Substitutions in a minibinder against a Hyphomicrobium DUF2251 protein

The target is a DUF2251 domain-containing protein from an unclassified Hyphomicrobium.

Target sequence: MEKDIFESSVRSLGDLAGVFECDGDDGYFFLFDLKKASGTQGSGVIYVNSASADFGASDVSIKWSKSEDVVGLYIRGILWAAFDQQGRKFGGDYGTQIAPKIPNRVVDQFN

Starting binder sequence: MEDREELEERIREAIKYMRKIVRIIVQQYGDSGGEPASRDDIKRQVRELGDGEWDDFMVDLMVNQVLRELRRQERRRRRRQ

Every structure and outcome here is computed, and none has been measured.

The first step changes the binder's phenylalanine 57 to alanine, and predicted binding is weaker. The ring lay along the target's Gly42, Ser43, Gly44 and Val45, a stretch that alanine seems too short to reach. The binder's nearby Asp55 also loses its backbone hydrogen bond to target Gly39. The starting design remains the parent.

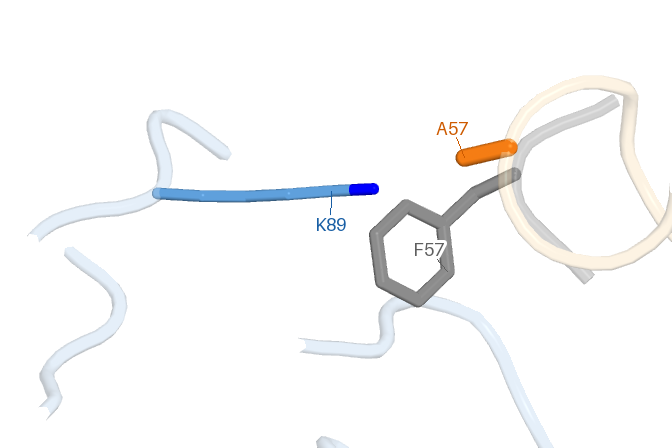
Phenylalanine 57 to alanine, overlaid near target Lys89, with the old side chain gray, the new one orange and the target's residues blue. Throughout, dashed lines are the polar contacts of just the one model drawn; the discussion ignores those that don't recur across predictions.

With glutamine 65 to tyrosine, the modelled interface deteriorates sharply. Glutamine rested against target Tyr28; tyrosine keeps that contact, reaches target Phe30 and hydrogen-bonds to target Glu21. Across the interface, the binder's Ile11 leaves target Phe6, but the contacts do not clearly explain so large a setback.

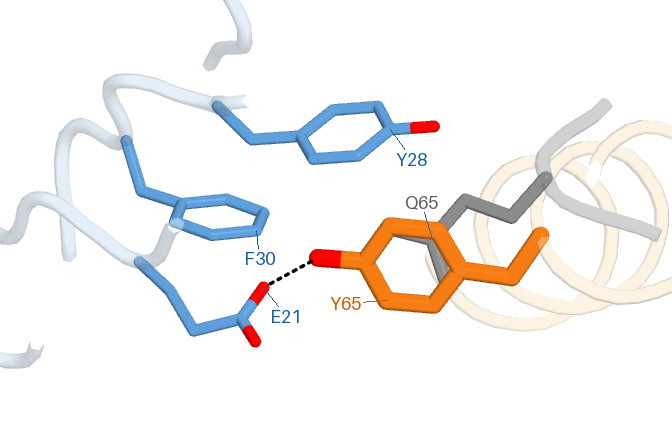
Glutamine 65 to tyrosine, with target Glu21, Tyr28 and Phe30.

Phenylalanine 57 to tyrosine is predicted to weaken binding. Of the target strand that phenylalanine covered, tyrosine holds only Ser43, and the backbone bond to target Gly39 is lost. The added hydroxyl may be awkward to accommodate there.

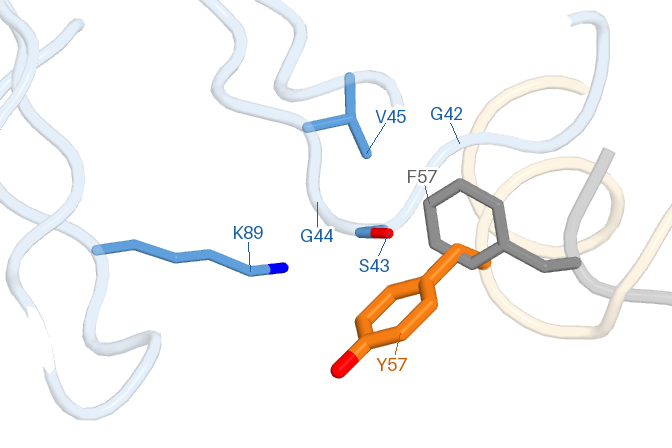
Phenylalanine 57 to tyrosine, with target Gly42 to Val45 and Lys89.

The next step combines arginine 4 to leucine, glutamate 8 to glutamine, tryptophan 54 to tyrosine and arginine 72 to tyrosine. The predicted effect is negative. The binder's Gln8 gains a hydrogen bond to target Ser8, but its Tyr54 only grazes the target's Gly39 loop, and its Tyr72 gives up the salt bridge to target Asp26. Removing a positive charge beside an acidic loop is a plausible cost, though it is not tested alone.

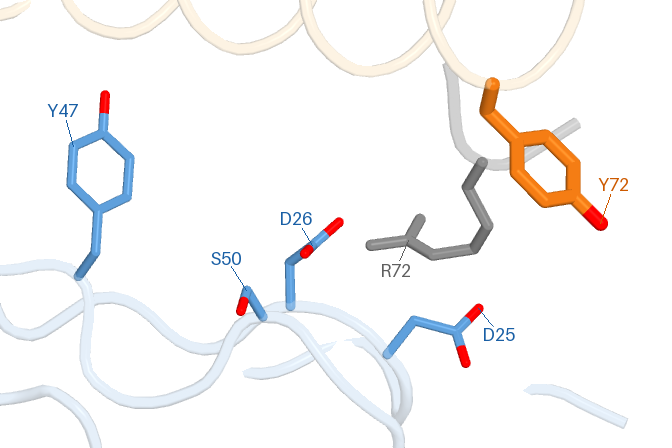
Arginine 72 to tyrosine, with target Asp25, Asp26, Tyr47 and Ser50.

Arginine 12 to histidine, arginine 19 to glutamate, aspartate 55 to tyrosine and leucine 61 to phenylalanine together make the modelled interaction much weaker. The binder's Arg19 formed salt bridges with target Glu21 and Asp23, whereas glutamate puts a like charge beside Glu21. The binder's Tyr55 also lacks the backbone bond to target Gly39. Repulsion is a likely contributor, but the substitutions cannot be separated.

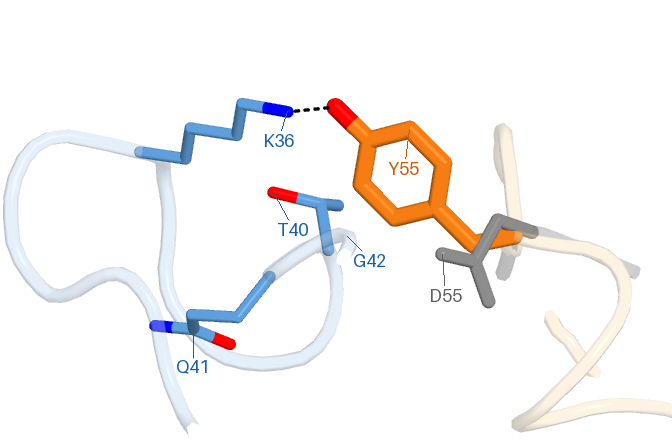
Aspartate 55 to tyrosine, overlaid near target Lys36, Thr40, Gln41 and Gly42.

For arginine 4 to phenylalanine, leucine 7 to methionine, phenylalanine 57 to tryptophan and arginine 68 to alanine, the predicted effect is strongly negative. The binder shifts on the target. Tryptophan covers the same strand as phenylalanine did, but the binder's Met7 loses target Val10, and its Ala68 gives up arginine's hydrogen bond to target Tyr28 and contact with target Tyr47. Any of these changes could contribute.

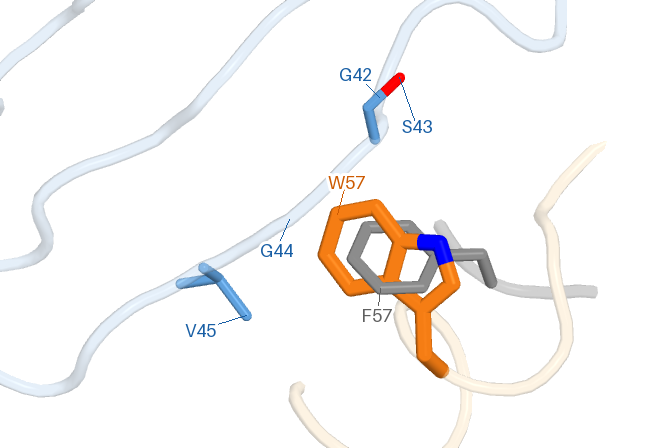
Phenylalanine 57 to tryptophan, with target Gly42 to Val45.

Predicted binding is much weaker with phenylalanine 57 to threonine. The small polar side chain retains only target Ser43, and the backbone bond to target Gly39 again disappears. As with tyrosine, a hydroxyl may suit this spot poorly.

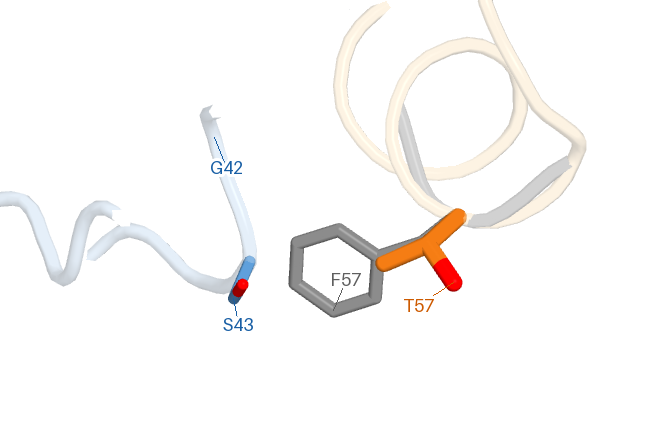
Phenylalanine 57 to threonine, overlaid near target Gly42 and Ser43.

Methionine 1 to glutamate, leucine 7 to alanine, arginine 10 to valine and isoleucine 11 to leucine come next, and the modelled interface deteriorates greatly. Binder positions 1 and 10 make no lasting contact before or after. Alanine loses target Val10 and hardly reaches target Leu34, while leucine keeps target Phe32 and Leu34 but drops Phe6 and Val19. Thinner cover of this hydrophobic patch is the likeliest cause.

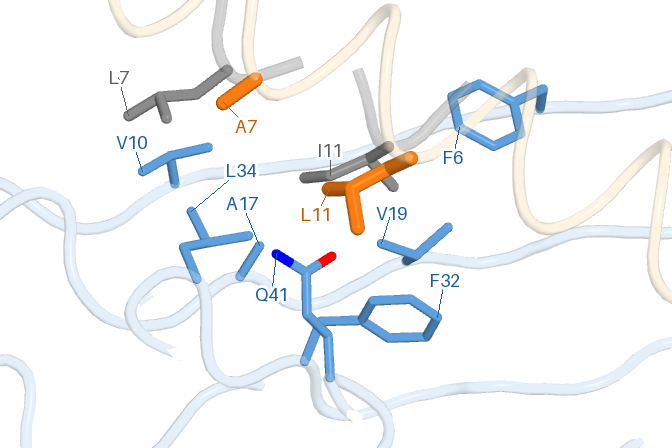
Isoleucine 11 to leucine and leucine 7 to alanine, with target Phe6, Val10, Val19, Phe32 and Leu34.

Changing aspartate 55 to asparagine makes the modelled interaction weaker. Asparagine still sits against target Thr40, but the backbone bond to target Gly39 is gone. Since that bond uses no side-chain atoms, the binder's loop has probably moved a little.

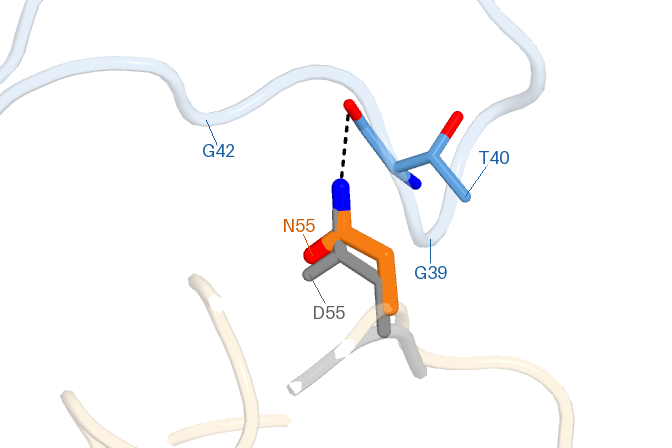
Aspartate 55 to asparagine, with target Gly39, Thr40 and Gly42.

Arginine 68 to glutamate is predicted to weaken binding substantially. The hydrogen bond to target Tyr28 disappears, target Tyr47 is scarcely touched, and the binder's loop lets go of target Gly39. A shorter, negative side chain probably cannot replace arginine's reach and hydrogen-bond donors on this acidic side of the target.

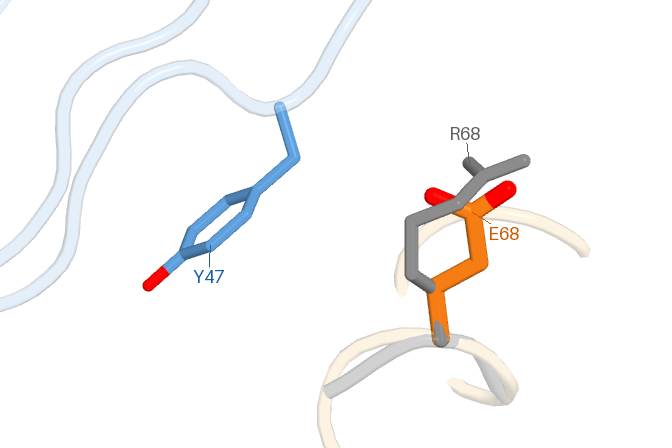
Arginine 68 to glutamate, overlaid near target Tyr47.

With phenylalanine 57 to valine, the modelled interface improves. Valine only brushes target Gly42 and Ser43, but the binder's Leu61 now settles onto target Gly42 and Gly44, and its Ile15 reaches target Val19, although its Leu7 and Ile11 lose some packing. A compact hydrophobic group may let the helix sit closer, offering more surface than alanine without the polarity of similarly shaped threonine. This variant becomes the parent.

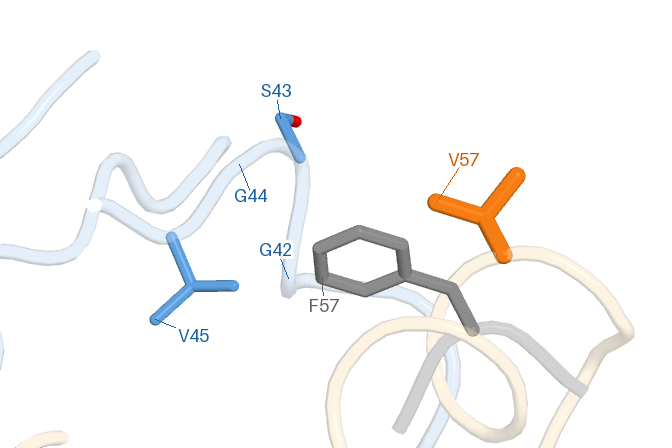
Phenylalanine 57 to valine, with target Gly42 to Val45.

The new parent receives glutamate 8 to lysine, arginine 12 to leucine, glutamine 65 to asparagine and glutamate 69 to aspartate, and predicted binding is far weaker. The binder moves, its Asn65 hydrogen-bonds to target Tyr28 but loses glutamine's packing on Tyr28 and Phe30, and its Asp69 falls away from target Asp26 and Tyr28. Shortening both side chains may loosen this edge, though neither is isolated.

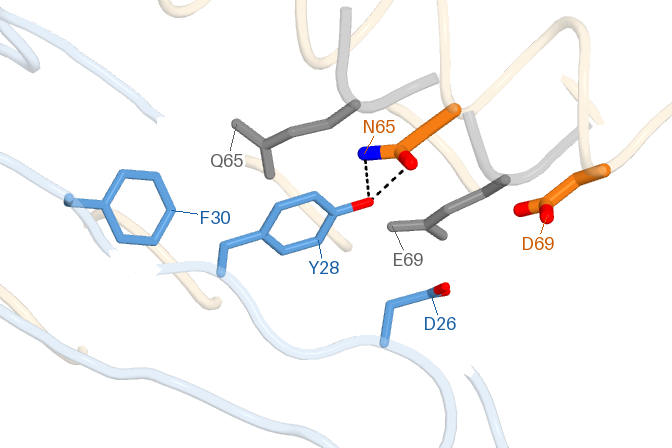
Glutamine 65 to asparagine and glutamate 69 to aspartate, with target Asp26, Tyr28 and Phe30.

Arginine 19 to serine has a strongly negative predicted effect. The complex cannot be placed reliably, so serine's contacts are unknown. Arginine lay against target Tyr28 and formed salt bridges with target Glu21 and Asp23. Taken with the earlier glutamate variant, this suggests that its positive charge helps anchor the binder.

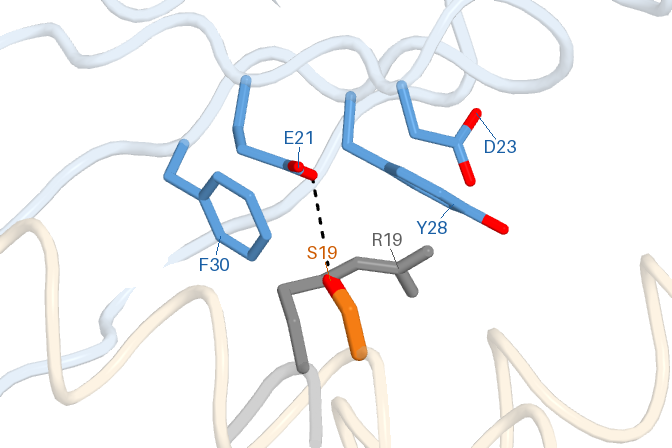
Arginine 19 to serine, with target Glu21, Asp23, Tyr28 and Phe30.

The modelled interaction gets weaker with arginine 12 to leucine, glutamate 53 to leucine, aspartate 55 to glutamate and methionine 58 to isoleucine. The binder's Ile58 packs against target Phe30, Gly42 and Val45, and its Glu55 trades the backbone bond to target Gly39 for a salt bridge with target Lys36. The binder's Ile15 also loses target Phe6 and Val19. The gains apparently fail to offset the losses.

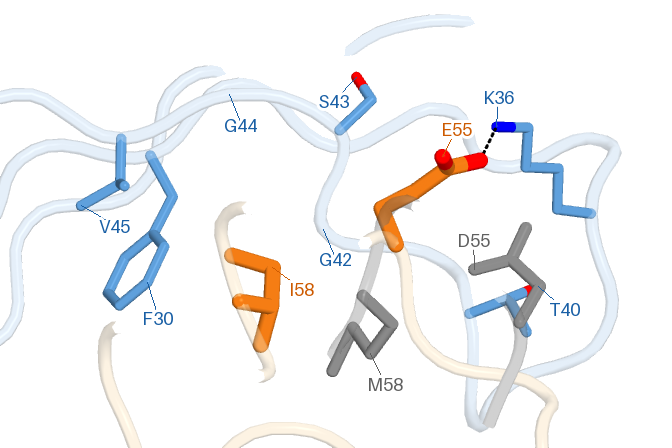
Methionine 58 to isoleucine and aspartate 55 to glutamate, with target Phe30, Lys36, Thr40 and Gly42 to Val45.

Alanine 14 to valine leaves predicted binding essentially unchanged. Alanine hardly reached target Phe32, whereas valine rests on it and on target Ser38. There seems to be room for a larger group, but little reward, and the parent is kept.

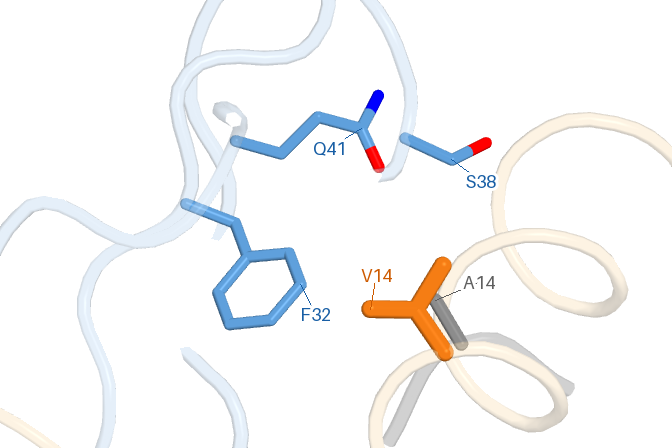
Alanine 14 to valine, with target Phe32, Ser38 and Gln41.

Arginine 4 to valine, alanine 14 to glycine, glutamate 53 to threonine and glutamate 69 to glutamine are predicted to weaken binding greatly. No dependable arrangement of the complex emerges, so the cause is uncertain. Valine cannot reproduce arginine's side-chain hydrogen bonding to the backbone of target Val10, and glycine may destabilize the binder's first helix.

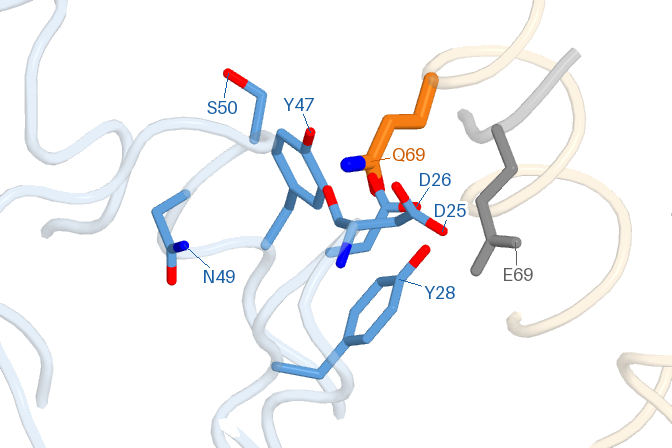
Glutamate 69 to glutamine, laid onto the parent's pose near target Asp25, Asp26, Tyr28 and Tyr47.

With glutamate 8 to lysine, aspartate 55 to asparagine, methionine 58 to phenylalanine and glutamine 65 to histidine, predicted binding is stronger. The binder's Phe58 packs against target Phe30, Phe32, Gly39 and Gly42, a region methionine only skimmed. Its Asn55 keeps the backbone bond to target Gly39 and adds hydrogen bonds to the backbone of Thr40 and Gly42. Its His65 hydrogen-bonds to target Asp26 and Tyr28, and its Lys8 lies against target Ser8 and Val10. No substitution can take sole credit, and since Asn55 alone was unfavorable in the starting design, its value probably depends on its neighbors. The whole set is carried forward.

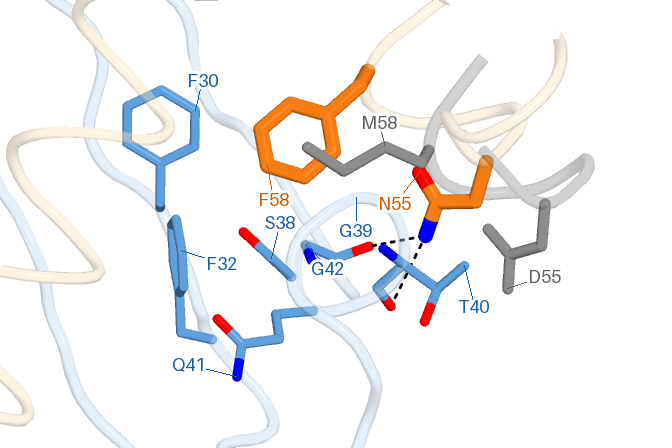
Methionine 58 to phenylalanine and aspartate 55 to asparagine, with target Phe30, Phe32 and Ser38 to Gly42.

This design, carrying Lys8, Asn55, Val57, Phe58 and His65, is the best overall. Its modelled interface is confident, and its predicted binding is much stronger than that of the starting design.

Final binder sequence: MEDREELKERIREAIKYMRKIVRIIVQQYGDSGGEPASRDDIKRQVRELGDGEWNDVFVDLMVNHVLRELRRQERRRRRRQ

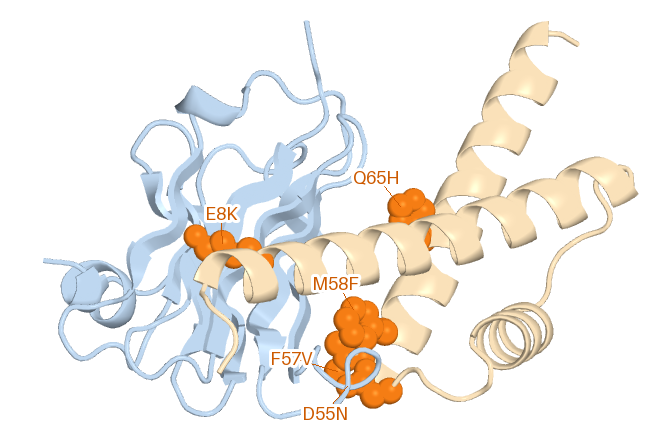
The final complex, with the target pale blue, the binder pale orange and the substituted side chains as orange spheres.

The predictions favor a binder that covers the target's hydrophobic sheet, around Phe6, Val19, Phe30, Phe32 and Leu34, with nonpolar side chains at positions 11, 15, 58 and 61. Against the target's Gly42 to Val45 strand, they prefer valine at binder position 57 to phenylalanine, and both to alanine, threonine or tyrosine. They also favor a backbone bond from binder position 55 to target Gly39, with Asn55, Phe58, His65 and Lys8 supported only as a group.

Along the target's acidic edge of Glu21, Asp23 and Asp26, the predictions favor arginine at binder positions 19 and 68, the latter also engaging target Tyr28 and Tyr47, and more tentatively at 72. They argue against removing or reversing those charges, placing tyrosine at binder position 65, thinning the packing at 7 and 11, or assuming that added contacts alone make a better design.